# Side-chain swaps in a nanobody against a Burkholderia DUF4367 protein

The target was a DUF4367 domain-containing protein from Burkholderia.

Target sequence: MSDFEFDISVDHAFDRSGGKAVLIKFSAPVVELNVYVSIVDVGKIIHFGRRGSDYALVGESANSSVHWKREDGDVYVLVGEDQEVWDFSIVINDDLLDQVISEIENLP

Starting nanobody sequence: QVQLQESGGGLVQAGGSLRLSCAASGRTDSIFVVGWFRQAPGKEREFVATVIFSNDKTVYADFVKGRFTLSRDNAKNMVYLQMNSLKPEDTAVYYCGAITGGYIARRAEFYQYWGQGTQVTVSS

Backbone model:
């Protein structure tokens, strides 16, 4: 139930270095998580989203690394230095992640 | 709205144990996580532990590993922090906080609701 309360959007963007990126935005009433993924790394998140792996280090949010972790049917989007030293995470499901991947692939 | 009330604090000798309780009321079906923080005089609120209500997974701060156990009783809307092997440096006001937004955090500024706190004092 709560994992369908995030709105998502994917748009063209630029990363901190001015390189081409996509912006994945997760929005809920009290929180907005913005994940910038460099164009050269987009394949990594697609691979993770298609269950090619249960972990990916891809993207940045607020100058911190983003770690994607699948565990026991849940997907964690962790913001911090590593999987054990993180400040913030959202919990989503694979259905929402599939929507994100679809929007990335269909981005004009 | 969510209301939280801590209890179970007190004075205990080093090496002793205490069990803190966090009673939740109001719109408790909206709670995604409940976490425990502590604050010693002159310091910021420090993350202790949190539990995710959807899957009962727990996250602990490194300094409490092996000494504190977080659990909950869904029927009573209670979250418990069992504190064992207490040390003088565990002396603090302990707060429970809640998040309703579908996210987890280890920093107090992300928690939306707070109790009033319960004092824990560990004497040497």
């Amino acid at each position: 139930m709560s994992d369908f309360e995030f709105d998502i959007s994917v748009d063209h963007a630029f990363d901190r270095s001015g390189g081409k990126a996509v912006l994945i935005k997760f929005s809920a009433p009290v929180v907005e998580l913005n994940v910038y993924v460099s164009i050269v790394d987009v394949g990594k998140i697609i691979h993770f989203g298609r269950r090619g792996s249960d972990y990916a280090l891809v993207g940045e949010s607020a100058n911190s690394s983003v770690h994607w972790k699948r565990e026991d049917g849940d997907v964690y989007v962790l913001v911090g230095e590593d999987q054990e030293v993180w400040d913030f995470s959202i919990v989503i499901n694979d259905d929402l992640l599939d929507q994100v991947i679809s929007e990335i692939e269909n981005l004009p | 709205q969510v209301q939280l009330q801590e209890s179970g604090g007190g004075l205990v000798q080093a090496g002793g144990s205490l069990r803190l309780s966090c009673a939740a009321s109001g719109r408790t079906d909206s709670i995604f996580v409940v976490g425990w923080f502590r604050q010693a005089p002159g310091k910021e609120r420090e993350f202790v532990a949190t539990v995710i209500f959807s899957n009962d997974k727990t996250v602990y701060a490194d300094f409490v590993k092996g000494r504190f156990t977080l659990s909950r009783d869904n029927a009573k809307n209670m979250v418990y922090l069992q504190m064992n092997s207490l040390k003088p440096e565990d002396t603090a006001v302990y707060y429970c906080g809640a998040i309703t937004g579908g996210y987890i955090a280890r920093r107090a500024e992300f928690y939306q609701y707070w109790g009033q706190g319960t004092q824990v004092t560990v004497s040497s």

All structures, and all gains, losses and neutral outcomes, were computed estimates rather than measurements.

## Trial 1: Ser54Arg/Gly102Ser

Ser54Arg/Gly102Ser changed two binder residues: Ser54 in CDR2 had no stable contact, and Gly102 in CDR3 only grazed target Phe6, Ile90 and Val91. The prediction, in short, was much better binding, and the variant became the parent sequence.

Arg54 formed a salt bridge with target Asp74, and both new residues rested against target Phe4. Ser102 hydrogen-bonded to the backbone of target Asp3 and made a main-chain hydrogen bond with target Val91. Either swap, or both, could have supplied the gain.

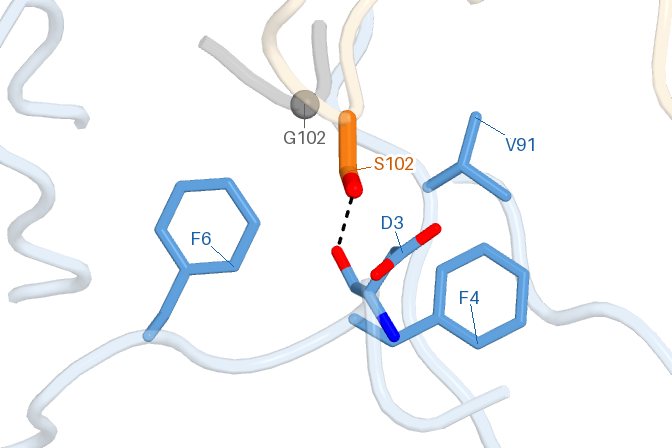
Gly102Ser with target Asp3, Phe4, Phe6 and Val91, showing the old side chain in gray, the new in orange and target residues in blue. Throughout, dashed lines are the polar contacts of just the one model drawn; the text follows the consensus of the predictions, so the two can differ.

## Trial 2: Asn55Phe

Asn55Phe replaced a CDR2 amide that hydrogen-bonded to target Tyr76. In the model, the swap appeared to leave the nanobody far worse at binding.

No reliable pose emerged. Phenylalanine cannot make that hydrogen bond, and its ring may also have been too bulky.

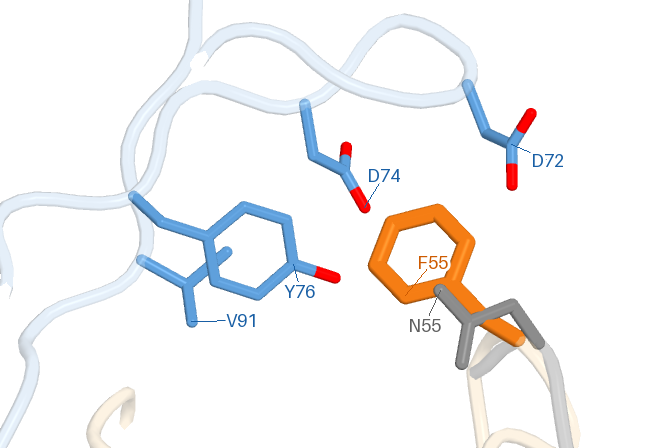
Asn55Phe overlaid on the parent pose, with target Asp72, Asp74 and Tyr76.

## Trial 3: Val59Ile/Arg106Glu

Val59Ile/Arg106Glu altered two binder residues lying against target Trp86, one in CDR2 and one in CDR3. Arg106 also hydrogen-bonded to the target backbone at Glu84, Trp86 and Asp87. The pair was predicted to make a much looser binder than the parent sequence.

The complex could not be modelled with confidence. Repulsion between the new glutamate and this acidic stretch was plausible, although Val59Ile may have contributed.

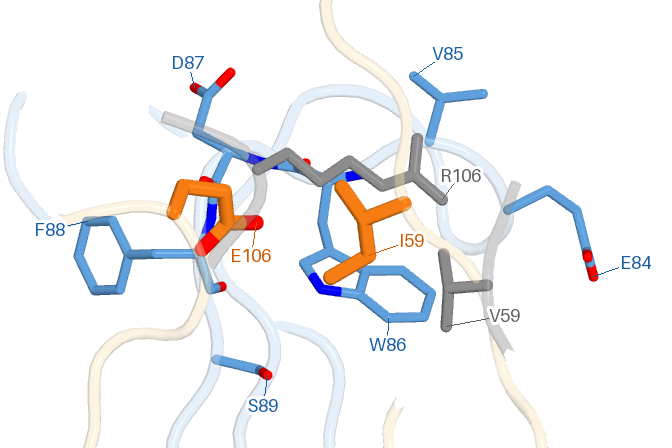
Val59Ile/Arg106Glu with target Glu84, Trp86 and Asp87.

## Trial 4: Phe32Val/Ser102Leu

Phe32Val/Ser102Leu shrank a CDR1 residue touching target Phe4 and Val91, and enlarged the serine that contacted target Asp3, Phe4 and Val91. Judged against the parent sequence, the variant's predicted hold was far looser.

Its placement was uncertain, and lost aromatic packing could not be separated from lost polarity at binder position 102.

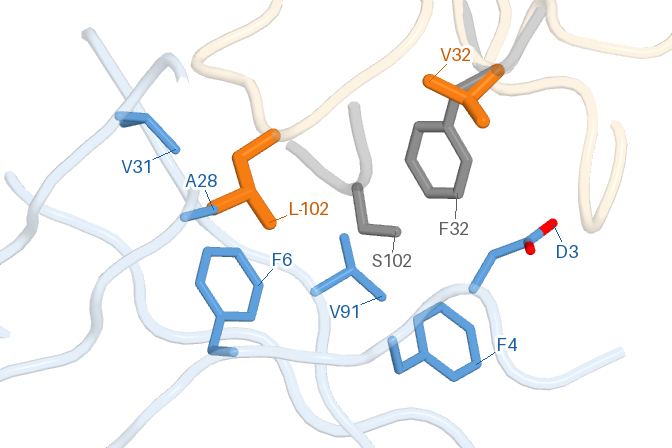
Phe32Val/Ser102Leu overlaid on the parent pose, with target Asp3, Phe4 and Val91.

## Trial 5: Ser102Ile

Ser102Ile, made alone, removed the binder hydroxyl near the backbone of target Asp3. In brief, much worse binding was predicted.

There was no dependable pose to inspect, but a branched hydrocarbon probably fitted poorly where serine had met a polar backbone.

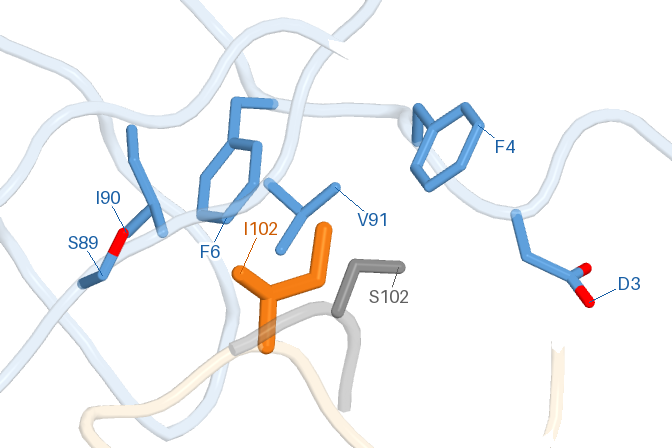
Ser102Ile overlaid on the parent pose, with target Asp3, Phe4, Phe6 and Val91.

## Trial 6: Arg54Tyr/Phe110Met

Arg54Tyr/Phe110Met replaced the arginine that engaged target Phe4 and Asp74, and a CDR3 ring touching target Phe88. The modelled nanobody appeared far worse at binding.

Met110 still touched Phe88. Tyr54 offered Asp74 a hydrogen bond in place of the salt bridge and no longer packed against Phe4, while binder Ser102 lost its bond to target Asp3. The missing charge was a likely cause, though neither swap was tested alone.

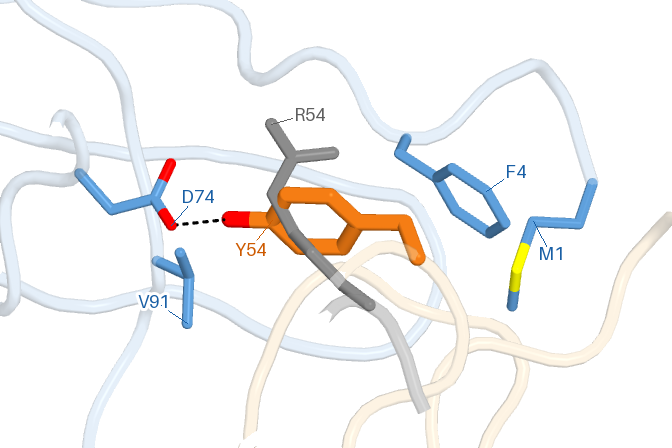
Arg54Tyr with target Met1, Phe4 and Asp74.

## Trial 7: Arg106Ser

Arg106Ser shortened the binder residue that lay across target Trp86 and Asp87 and reached the backbone of Glu84. The swap was predicted to make a much looser binder than the parent sequence.

No trustworthy pose was found. Serine presumably lacked both the reach and the positive charge that suited arginine to this acidic patch.

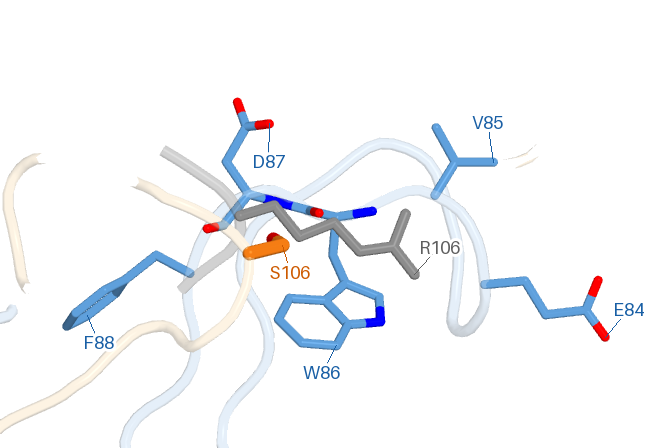
Arg106Ser overlaid on the parent pose, with target Glu84, Trp86 and Asp87.

## Trial 8: Arg106Gly/Phe110Tyr

Arg106Gly/Phe110Tyr removed the side chain lying on target Trp86 and added a hydroxyl to the ring beside target Phe88. Against the parent sequence, the computed hold was far looser.

The binding geometry was unresolved. Given trial 7, losing arginine could have been enough, so the effect of Tyr110 remained unknown.

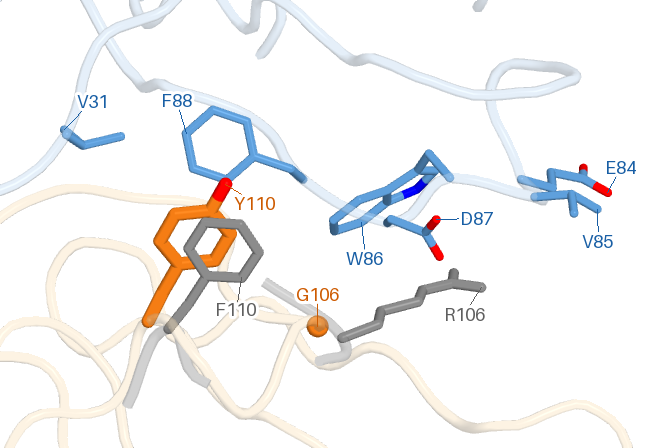
Arg106Gly/Phe110Tyr overlaid on the parent pose, with target Glu84, Trp86 and Phe88.

## Trial 9: Ser102Val

Ser102Val put a small hydrophobic residue where serine touched target Asp3, Phe4 and Val91. The prediction came down to much worse binding.

The model settled on no convincing pose. Since valine is only modestly larger than serine, branching or lost hydrogen bonding seemed likelier causes than size alone.

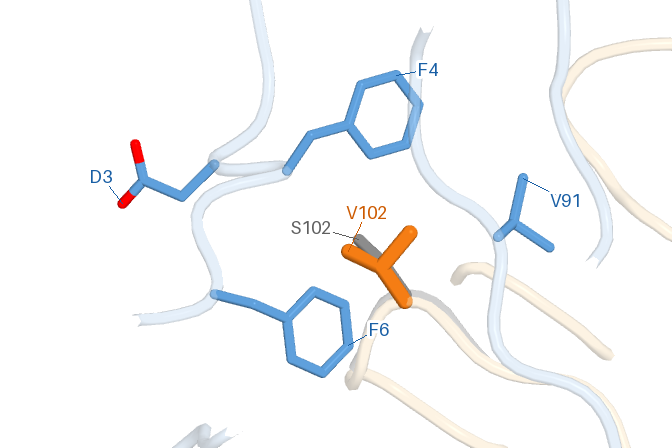
Ser102Val with target Asp3, Phe4, Phe6 and Val91.

## Trial 10: Lys57His

Lys57His replaced a CDR2 lysine salt-bridged to target Glu71. In the model, the nanobody appeared no better or worse at binding, and the parent sequence was kept.

His57 packed against target Glu71 and Tyr76 and hydrogen-bonded to Asp72, while binder Asn55 gained bonds to target Asp72 and Asp74. These may have offset the loss of the salt bridge and of contacts from binder Ser102 and Ile104 to target Asp3 and Tyr76, respectively.

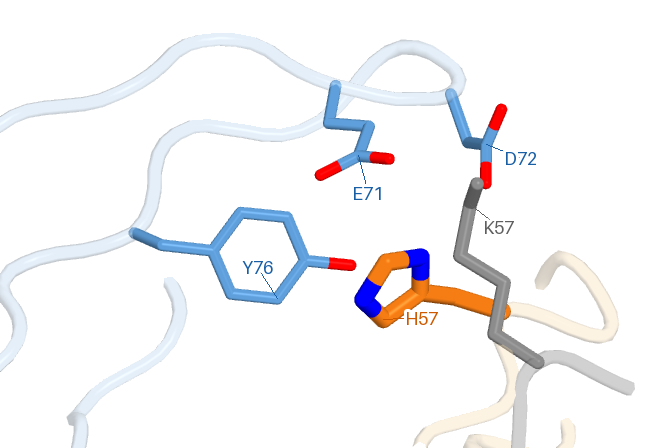
Lys57His with target Glu71, Asp72 and Tyr76.

## Trial 11: Arg54His/Arg106Ser

Arg54His/Arg106Ser exchanged two binder arginines, one paired with target Asp74 and one lying on target Trp86. The expected result was a much looser binder than the parent sequence.

Contacts could not be assigned reliably. Arg106Ser had been very damaging alone, so little could be inferred about histidine.

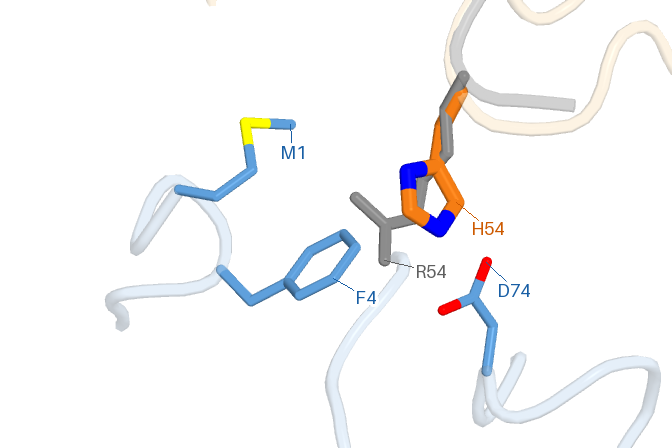
Arg54His overlaid on the parent pose, with target Met1, Phe4 and Asp74.

## Trial 12: Ser102Asn/Ala105Ser

Ser102Asn/Ala105Ser changed the serine bonded to target Asp3 and Val91, and a CDR3 alanine that brushed target Asp87 and Phe88. The predicted hold was neither firmer nor looser than that of the parent sequence, and neither swap was retained.

Asn102 preserved serine's contacts and added target Phe6, suggesting room for a larger residue if it was polar. Ser105 bonded to the backbone of target Asp87, but binder Arg106 lost its packing against target Trp86, perhaps cancelling any benefit.

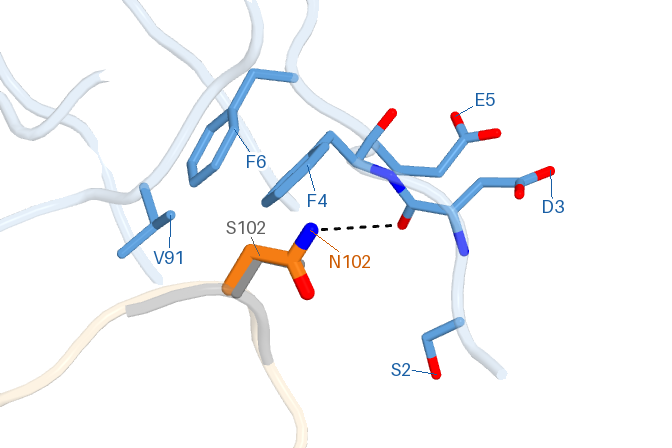
Ser102Asn with target Asp3, Phe4, Phe6 and Val91.

## Trial 13: Tyr103Thr/Arg107Lys

Tyr103Thr/Arg107Lys altered a CDR3 tyrosine covering target Val30, Val31, Phe88 and Ile90, and an arginine touching target Asp87. In short, essentially no change in binding was predicted, and the parent sequence stood.

Thr103 only skimmed the hydrophobic patch, but Lys107 formed a salt bridge with target Asp87 and binder Gln112 reached target Val30. Either the ring was dispensable or these gains compensated for it.

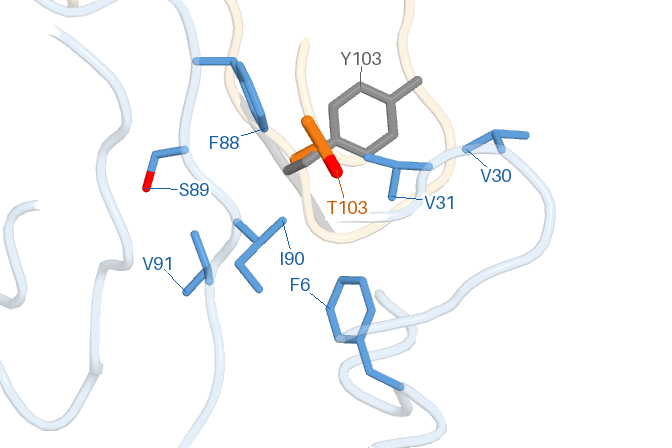
Tyr103Thr with target Val30, Val31, Phe88 and Ile90.

## Trial 14: Val59Trp/Ala105Ser

Val59Trp/Ala105Ser enlarged the valine touching target Trp86 and added a hydroxyl to the alanine near target Asp87 and Phe88. In the model, the pair appeared to leave the nanobody better at binding, and both swaps entered the parent sequence.

Trp59 lay against target Trp86, Ser105 bonded to the Asp87 backbone, and binder Asn55 regained a bond to target Asp74. Ala105Ser had brought no net gain in trial 12, which hinted that the broad indole ring helped, but neither swap was isolated.

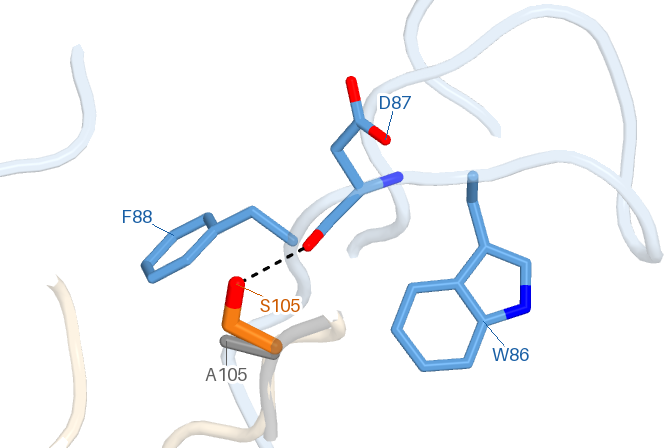
Ala105Ser with target Trp86, Asp87 and Phe88.

## Trial 15: Ser105Asp

Ser105Asp placed a carboxylate where the binder's serine bonded to the backbone of target Asp87. It was predicted to make a far looser binder than the parent sequence.

Asp105 touched target Phe88 but lost that bond. Binder Ile104, Arg107 and Phe110 lost packing against target Ser89, Asp87 and Phe88, respectively, although Ile104 gained target Val91. Repulsion from Asp87 may have displaced the loop.

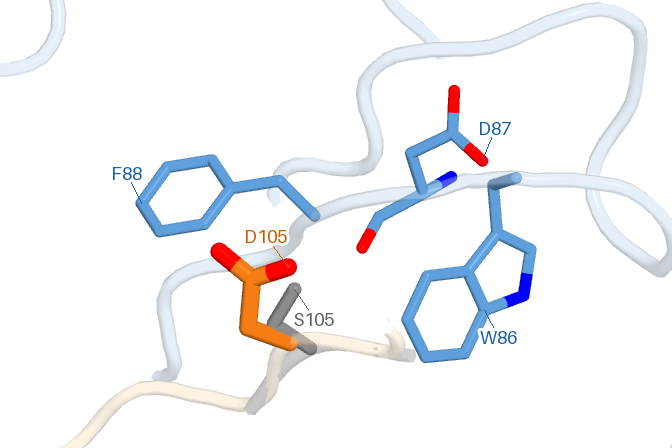
Ser105Asp with target Trp86, Asp87 and Phe88.

## Trial 16: Ile104Val

Ile104Val trimmed one carbon from a CDR3 residue that touched target Trp86 and Ser89 and shared a main-chain hydrogen bond with the latter. Judged against the parent sequence, the computed hold was firmer, and the swap was carried forward.

Val104 kept the hydrogen bond and the Trp86 contact but stopped packing against Ser89, while binder Ser102 gained a backbone hydrogen bond to target Glu5. The smaller side chain may have let the loop settle more comfortably.

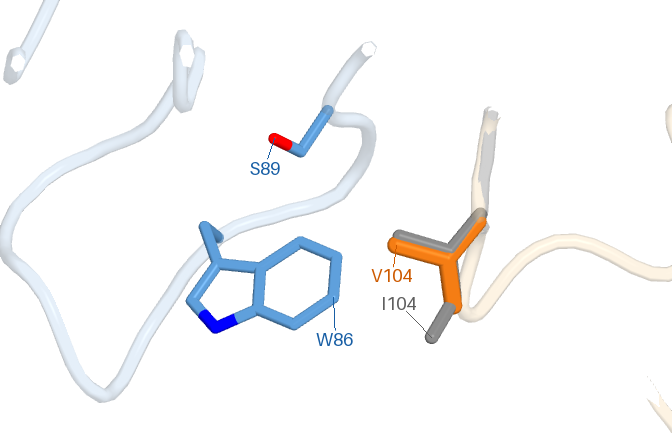
Ile104Val with target Trp86 and Ser89.

## Trial 17: Trp59Val/Ser102Asn

Trp59Val/Ser102Asn replaced the tryptophan now spanning target Tyr76 and Trp86, and the serine contacting target Phe4, Glu5 and Val91. Put briefly, worse binding was predicted.

Val59 reached only Trp86. Asn102 kept the Val91 bond but traded Phe4 and Glu5 for target Asp3 and Phe6. Binder Lys57 and Arg106 lost packing against target Glu71 and Trp86, respectively. Because asparagine had seemed tolerable earlier, losing tryptophan was the likelier cause.

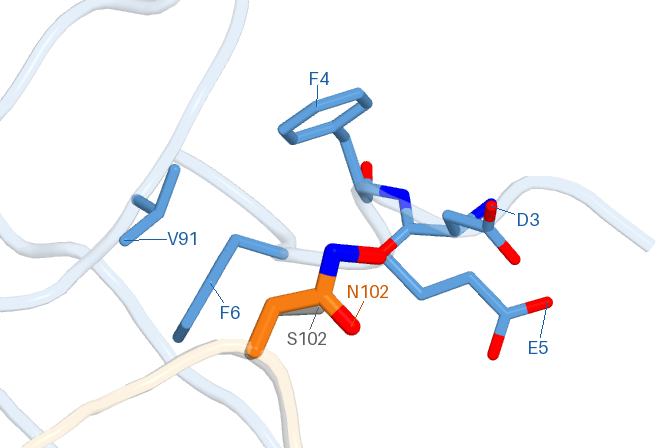
Ser102Asn with target Asp3, Phe4, Glu5, Phe6 and Val91.

## Trial 18: Tyr103Glu/Ser105Ala

Tyr103Glu/Ser105Ala changed the tyrosine over target Val31, Phe88 and Ile90, and the serine contacting target Asp87 and Phe88. The modelled nanobody appeared much worse at binding.

Glu103 lost Val31, Ala105 lost the Asp87 bond, and binder Ser102 let go of target Glu5. A charge on this hydrophobic patch was probably costlier than neutral threonine had been, though the missing serine hydroxyl may have shared responsibility.

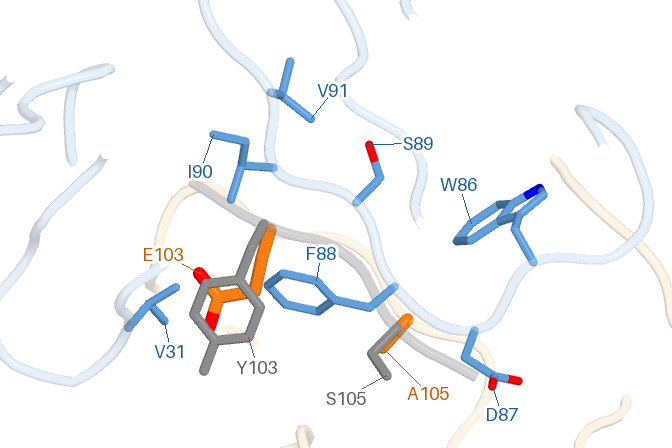
Tyr103Glu/Ser105Ala with target Val31, Asp87, Phe88 and Ile90.

## Trial 19: Arg54Ser/Trp59Val

Arg54Ser/Trp59Val restored two starting residues, where arginine had engaged target Phe4 and Asp74 and tryptophan had covered target Tyr76 and Trp86. Against the parent sequence, the predicted hold was far looser.

Ser54 scarcely reached Asp74, and Val59 kept only Trp86. Binder Arg106 lost packing against target Trp86, while Val104 gained it against target Ser89. The drop exceeded that of trial 17, which shared Trp59Val, suggesting that Arg54 mattered.

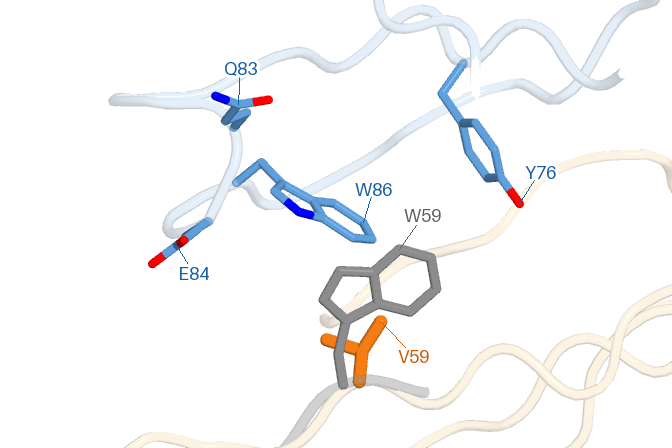
Trp59Val with target Tyr76, Glu84 and Trp86.

## The design with Ser54Arg/Val59Trp/Gly102Ser/Ile104Val/Ala105Ser

The best design came from trial 16. It had a confidently modelled interface and was predicted to bind far better than the starting nanobody.

Final sequence: QVQLQESGGGLVQAGGSLRLSCAASGRTDSIFVVGWFRQAPGKEREFVATVIFRNDKTWYADFVKGRFTLSRDNAKNMVYLQMNSLKPEDTAVYYCGAITGSYVSRRAEFYQYWGQGTQVTVSS

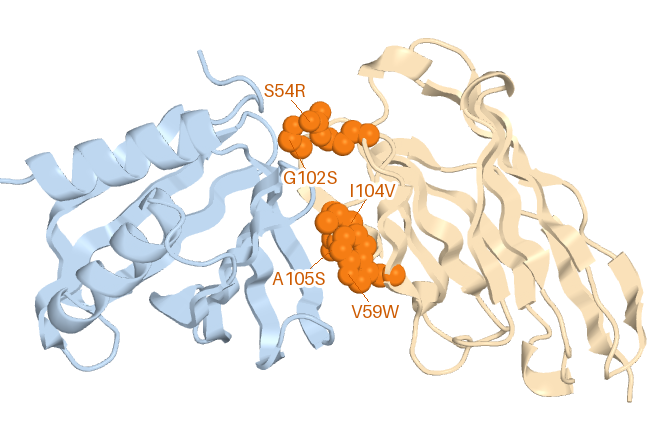
The whole final complex, with the target pale blue, the binder pale orange and side chains that differ from the start as orange spheres.

The predictions favored a CDR3 running along the target strand from Trp86 to Val91, held by main-chain hydrogen bonds from binder positions 102, 104 and 106. They favored a small polar residue at 102, valine over isoleucine at 104, and arginine at 106. Serine at 105 added a hydrogen bond, although its separate benefit was unproven. Binder Tyr103 and Phe110 covered the hydrophobic surface around target Phe88, but Thr103 was tolerated alongside Lys107.

In CDR2, they favored arginine at 54 facing target Asp74 and tryptophan at 59 against target Tyr76 and Trp86, both on the evidence of paired swaps. Position 55 did better with hydrogen-bonding asparagine, while 57 accepted lysine or histidine.

The predictions disfavored branched hydrophobic residues at binder position 102, phenylalanine at 55 and the removal of Arg106. Every variant that added a negative charge to CDR3, at 103, 105 or 106, was also predicted to bind this acidic target far worse.